Designing a minibinder against a Kushneria diphosphokinase

The target is 2-amino-4-hydroxy-6-hydroxymethyldihydropteridine diphosphokinase from Kushneria.

Target sequence: MAFVLFSLGSNAHRHQRIEAALTALHDAFGELLISRVFESHPVGFDSPCNFYNLVVGASCPWPVARLNQWCKQVERDNGRDHSAPKFSSRALDIDILCVDDLTGCVDGVSLPREEIAYNAFVLRPLAESFGDYRHPGTNKSYRELWETFDVDSQTLWPVTFDWQGQRISTNAPFQTATLTPARIR

Starting binder sequence: EKHDPELSSKYKDELEAAFDKYGISFDKFMDRIFDVMEEKGEENITVEDFMKVGAEFIKDHPEAAPELNKAISKFGKQVALFYKEKAKQ

The predicted pose of the binder on its target:
């Protein structure tokens, strides 16, 4: 049993796709810890819609290989028939960020995921809702990583988001204090 | 004519702001655009598709139709260029 952090993202049918991902994660792993949902402009304009992004924590009993295969299957199940990478909108991304304190290439998965260090749409939700958790390899908290992050290069903002009739994200300004992630059993 | 990423971002912001002014959901509008892309192929999306979908969303705001249609057309042109160029890669 390992604690896993996931990054979720979508820029097409984004509310529906994020709901589907949360439901799939909840069905597979039960209790979820869910950051707020953030909106950002696409990097290099790869879509007419902005991205929604969030981070989810869950306990996972599977080996990393199985977890990775499962993530890819959920992405396929929530893609449209034209989901080929070079021709489709990004329907749903589910990325493994961390599996406990594992470092290096585990079952073909690079852990911790390098995006944590340079994509604000990954680090901001981590810093806000998992701020006291420690990044493997650097042994810095996500709050500490955010404090030194170059925020001027990447703009994002929290948005209102409901899932299964519950408000899991609000558009209130970012708080530097510990914001408890939404806990869904 | 070529897709301009900065112009696309500007026109998206302008359309979002115009829709918000009249309580029109940009997300629901774009969901319908994505449905059209799924039906006919994203490389075949046109400005006319944007205008047709837009008519459904703006019908309760006839006084704003010139402003709203202009914003939809400008953004729709950039989106159509983007997917046509993407398909050539």
């Amino acid at each position: 049993m390992a604690f896993v952090l996931f990054s979720l993202g979508s820029n097409a049918h984004r509310h529906q796709r994020i709901e589907a991902a949360l439901t799939a994660l909840h069905d597979a792993f039960g209790e979820l810890l869910i950051s707020r949902v953030f909106e950002s402009h696409p990097v290099g304009f790869d879509s007419p819609c902005n991205f929604y992004n969030l981070v989810v924590g869950a306990s996972c009993p599977w080996p990393v290989a199985r977890l990775n295969q499962w993530c890819k299957q959920v992405e396929r199940d929530n893609g449209r028939d034209h989901s080929a990478p070079k021709f489709s909108s990004r329907a749903l991304d589910i990325d493994i960020l961390c599996v406990d304190d594992l470092t290096g290439c585990v079952d073909g998965v690079s852990l911790p995921r390098e995006e944590i260090a340079y994509n604000a749409f990954v680090l901001r939700p981590l810093a806000e809702s998992f701020g006291d958790y420690r990044h493997p390899g650097t042994n810095k908290s996500y709050r500490e990583l955010w404090e030194t992050f170059d925020v001027d290069s990447q703009t994002l903002w929290p948005v209102t988001f409901d899932w299964q009739g519950q408000r899991i994200s609000t558009n209130a300004p970012f708080q530097t204090a510990t914001l408890t992630p939404a806990r869904i059993r | 004519e070529k897709h301009d990423p900065e112009l696309s971002s500007k026109y998206k912001d302008e359309l979002e702001a115009a829709f918000d002014k009249y309580g029109i959901s940009f997300d629901k509008f774009m969901d319908r655009i994505f449905d059209v892309m799924e039906e006919k192929g994203e490389e075949n999306i046109t400005v006319e598709d944007f205008m047709k979908v837009g008519a459904e969303f703006i019908k309760d705001h006839p006084e704003a139709a010139p402003e709203l249609n202009k914003a939809i057309s400008k953004f729709g042109k950039q989106v159509a260029l983007f997917y046509k160029e993407k398909a050539k890669q």

Every structure and binding effect described here is predicted by computation, not measured.

The first step replaces A with I at position 87, in the binder's fourth helix, where alanine makes no lasting contact with the target. What happens? Predicted binding is about the same, so the starting design remains the running best. Isoleucine finds no steady partner either.

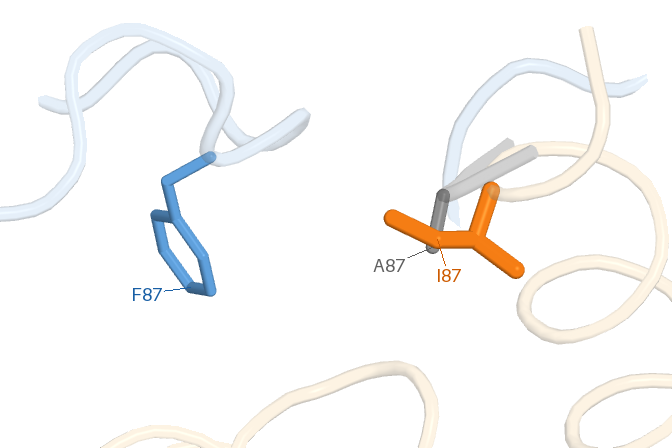
A to I at position 87 near target F87, with the old side chain gray, the new one orange and the target blue. Dashes in these pictures mark polar contacts in a single prediction; the text counts only contacts that most of the models share.

What follows from S to N at both positions 8 and 9, in the first helix, where S8 rests against target F45 and S9 has no steady contact? The modelled interaction gets stronger, and both replacements are carried forward. N8 lies against target P48 and hydrogen-bonds to its backbone, N9 meets target H41, and binder D13 gains a hydrogen bond to H41. The longer amides probably reach this loop better, though this step cannot divide the credit.

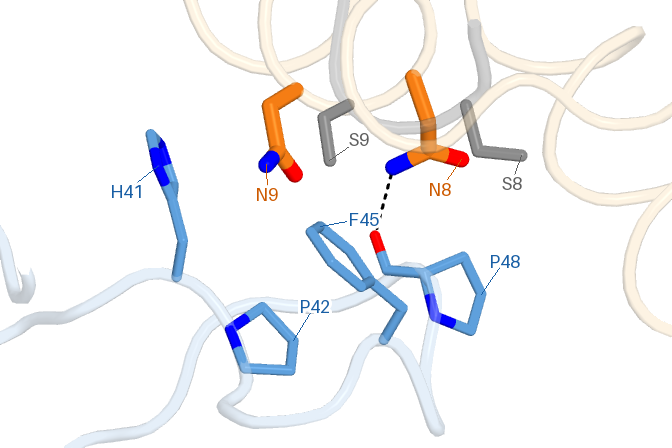
S to N at positions 8 and 9, with target H41, P42, F45 and P48.

Binder N8 now hydrogen-bonds to the backbone of target P48. How does N to W at position 8 fare? The variant is predicted to bind far more weakly and is dropped. Tryptophan touches target S47 and P48 but loses the hydrogen bond, while binder F82 loses contact with both residues. The large ring may disturb the fit around this loop.

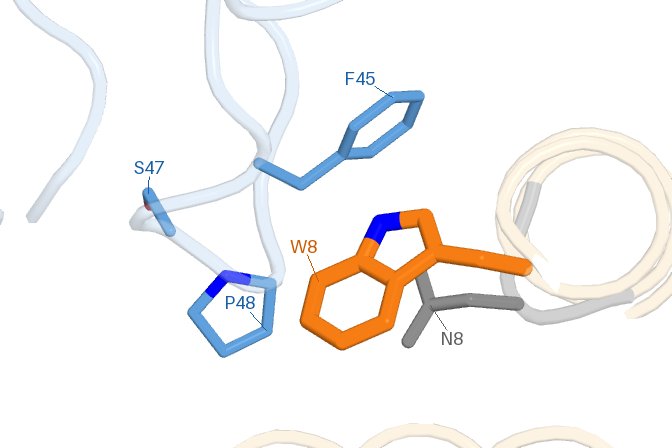
N to W at position 8, with target F45, S47 and P48.

In the second helix D31 touches target H13, and in the fourth F75 grazes target P48. What comes of D to Y at position 31 with F to R at position 75? The modelled interaction gets much weaker, and neither is kept. The complex cannot be placed reliably, so there are no trustworthy contacts to explain the loss.

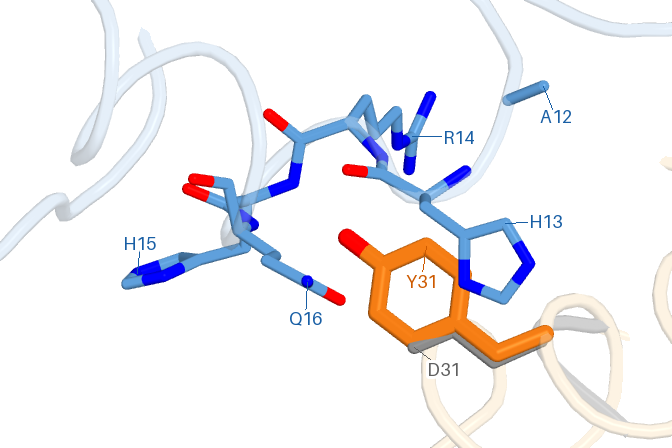
D to Y at position 31, overlaid on the earlier pose, with target A12, H13, R14, H15 and Q16.

H3, in the binder's opening loop, has no steady contact in the running best. What does H to F at position 3 do? This design is predicted to bind more tightly and becomes the running best. F3 settles against target P48, probably because a nonpolar aromatic ring pairs well with proline's ring.

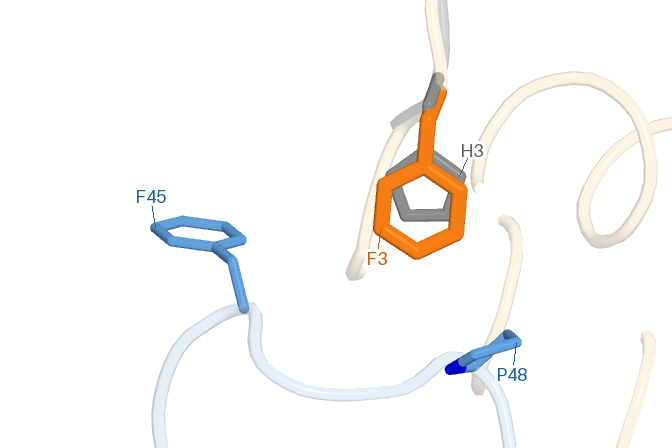
H to F at position 3, with target F45 and P48.

Binder N9 lies against target H41. What is the effect of N to T at position 9? The modelled interaction gets weaker, so asparagine stays. Threonine only brushes H41, and two hydrogen bonds disappear: binder D13 to H41, and binder K12 to the target P48 backbone. The shorter, branched side chain seems to support its neighbours less well.

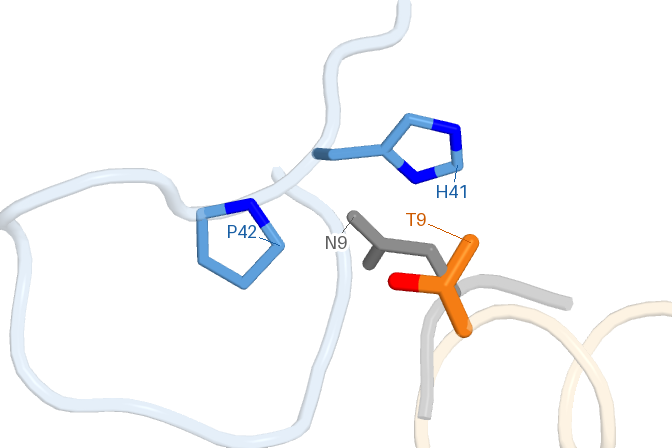
N to T at position 9, with target H41 and P42.

How does the design respond to N to A at position 8, the residue bonded to the target P48 backbone? It is predicted to bind more weakly, and the replacement is discarded. A8 touches target F45 and the binder shifts, with F3 leaving P48 and N9 leaving H41 for the target G44 backbone. This suggests that N8's hydrogen bond helps hold the helix in register.

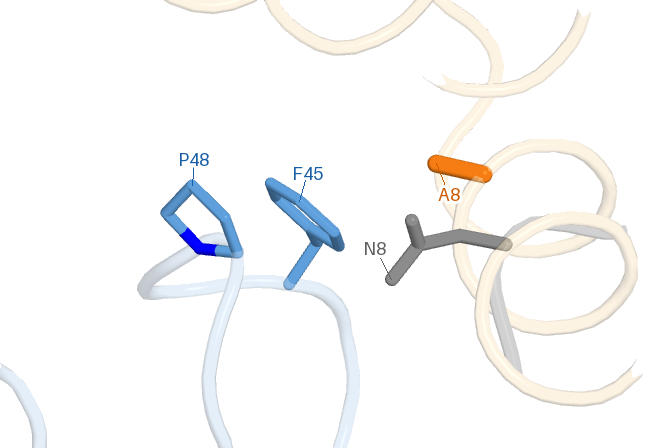
N to A at position 8, with target F45 and P48.

F82, in the binder's fourth helix, covers target F45, D46, S47 and P48. What about F to N at position 82? The modelled interaction gets far weaker, and phenylalanine stays. Asparagine merely skims F45; a small polar group apparently cannot supply the broad surface that the ring offers this loop.

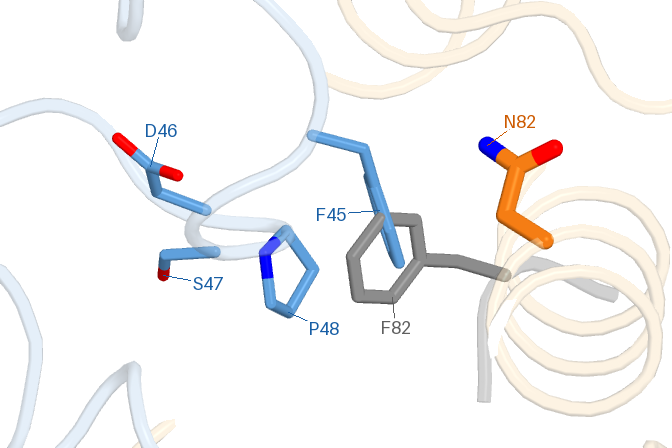
F to N at position 82, with target F45, D46, S47 and P48.

Next door, binder Y83 leans on target P48. What does Y to V at position 83 bring? Predicted binding hardly changes, and the running best stands. Valine touches target F87 instead, as does binder M37, so the new contacts may offset the lost one.

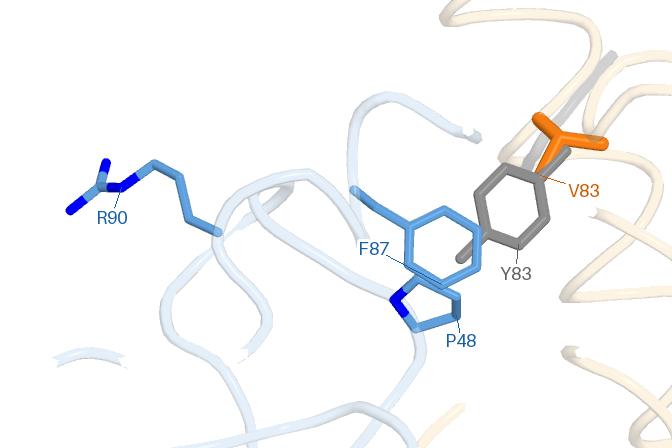
Y to V at position 83, with target P48, F87 and R90.

What if N to S at position 9, beside target H41, restores the starting residue there? The design is predicted to bind far more weakly, so N9 is retained. Serine has no steady contact, and the same K12 and D13 hydrogen bonds vanish as with threonine. Because N8 is still present, this step isolates the value of N9, which likely lies in reaching H41.

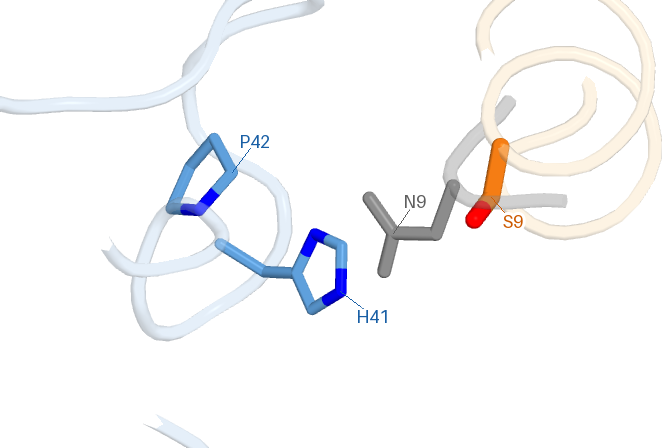
N to S at position 9, with target H41 and P42.

Binder D31 touches target H13, and V79, in the fourth helix, touches target P48. How do D to F at position 31 and V to F at position 79 fare together? The modelled interaction gets much weaker, and both are dropped. No dependable binding arrangement emerges. Both pairs with an aromatic at position 31 behave this way, but their second replacements leave the cause open.

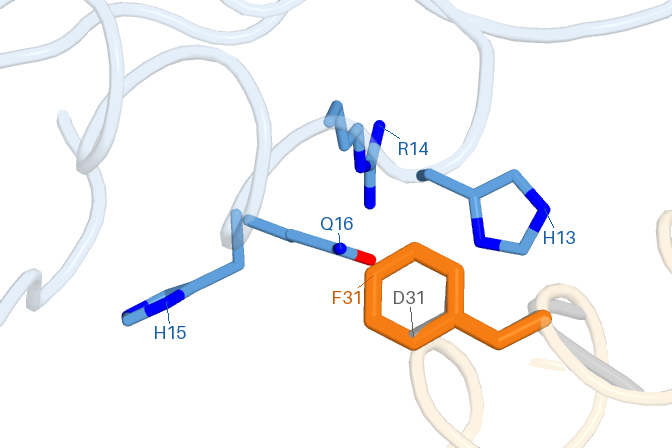
D to F at position 31, overlaid on the earlier pose, with target H13, R14, H15 and Q16.

With binder N8 on target P48 and N9 on target H41, what results from N to L at position 8 and N to P at position 9? The variant is predicted to bind far more weakly and is set aside. L8 touches P48 without a hydrogen bond, P9 meets target F45, and binder F3, P5 and K12 lose contacts. Losing the amides may be responsible, and proline may also distort the helix.

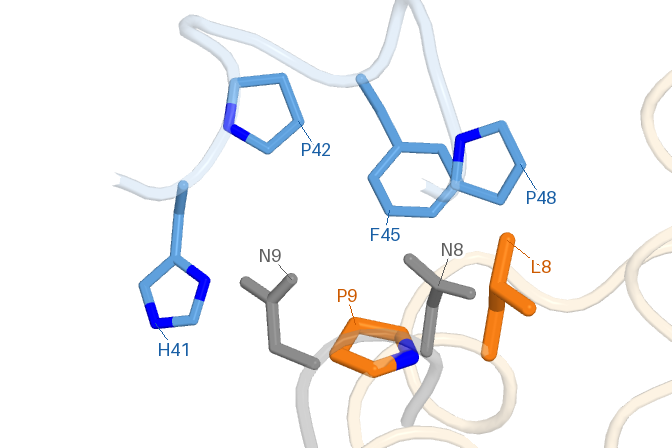
N to L at position 8 and N to P at position 9, with target H41, P42, F45 and P48.

The next step pairs N to Q at position 9, which touches target H41, with K to M at position 40, a second-helix site without steady contacts. What is the result? The modelled interaction gets weaker, and neither is kept. Q9 hydrogen-bonds to H41, but binder D13 loses its own bond there, while M40 finds no partner. The longer amide may compete with D13, although an effect of M40 cannot be excluded.

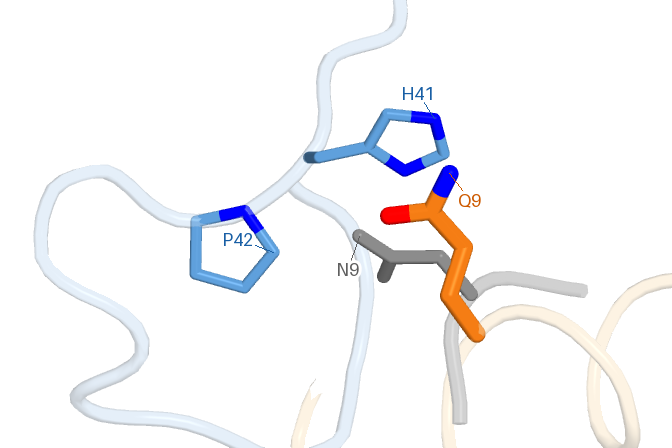
N to Q at position 9, with target H41 and P42.

F26, in the binder's second helix, just grazes target R14. What does F to Y at position 26 do? Predicted binding stays roughly level, and the running best is unchanged. Tyrosine likewise only grazes R14, so its hydroxyl appears to add little.

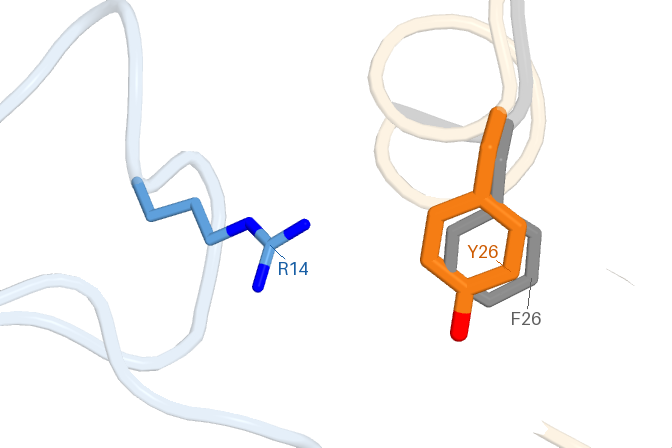
F to Y at position 26, with target R14.

K12, in the binder's first helix, hydrogen-bonds to target N50 and the P48 backbone. What happens with K to Y at position 12? The design is predicted to bind more tightly and takes over as the running best. Y12 lies against target C49 and N50 and hydrogen-bonds to target R14. Binder D13 gains a bond to N50, though it also sits near the like-charged target E39. Tyrosine probably suits this spot by combining a broad ring with a polar tip.

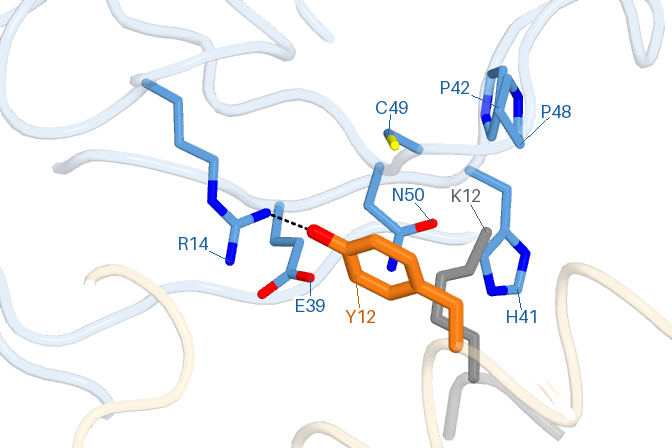
K to Y at position 12, with target R14, E39, H41, P42, P48, C49 and N50.

Binder E16, in the same helix, forms a salt bridge with target R14 but lies near target E39. How does E to D at position 16 fare? The modelled interaction is about as strong as before, so glutamate stays. Aspartate loses the bridge and remains near E39; new contacts between binder D27 and target H15 may compensate.

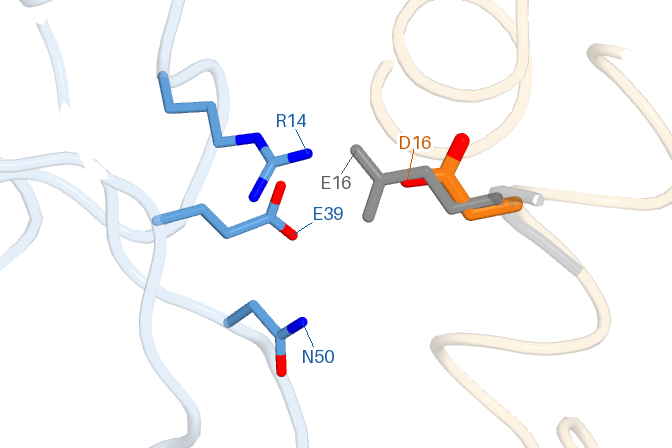
E to D at position 16, with target R14, E39 and N50.

The best design overall carries F3, N8, N9 and Y12. It is predicted to bind far more tightly than the start, with a confidently modelled interface.

Final binder sequence: EKFDPELNNKYYDELEAAFDKYGISFDKFMDRIFDVMEEKGEENITVEDFMKVGAEFIKDHPEAAPELNKAISKFGKQVALFYKEKAKQ

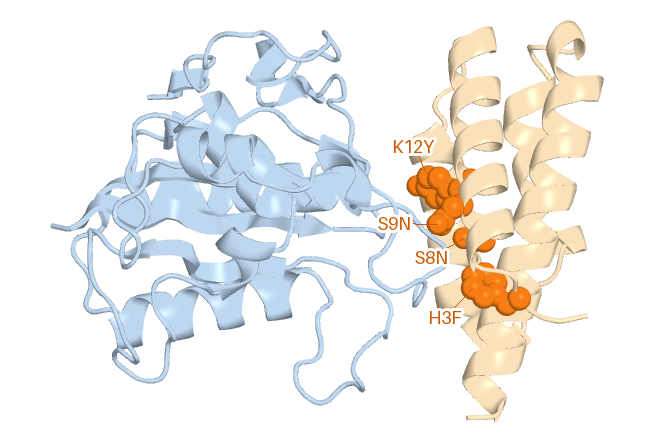
The final complex, with the target pale blue, the binder pale orange and the changed side chains as orange spheres.

The predictions favor a binder that surrounds the target loop from F45 to P48 with nonpolar surface, using aromatics at binder positions 3 and 82, backed by P5 and V79. Position 83 accepts tyrosine or valine. They favor asparagine at position 8, to bond to the target P48 backbone, asparagine at position 9, to meet target H41 alongside binder D13, and tyrosine at position 12, to span target C49, N50 and R14. In the model, the acidic binder residues E16 and D27 pair with R14, while D31 and F34 engage target H13.

The predictions disfavor alanine or tryptophan at position 8, serine or threonine at position 9, and a small polar residue such as asparagine at position 82. Aromatics at position 31 and proline or glutamine at position 9 also call for caution, though each appears only alongside another replacement.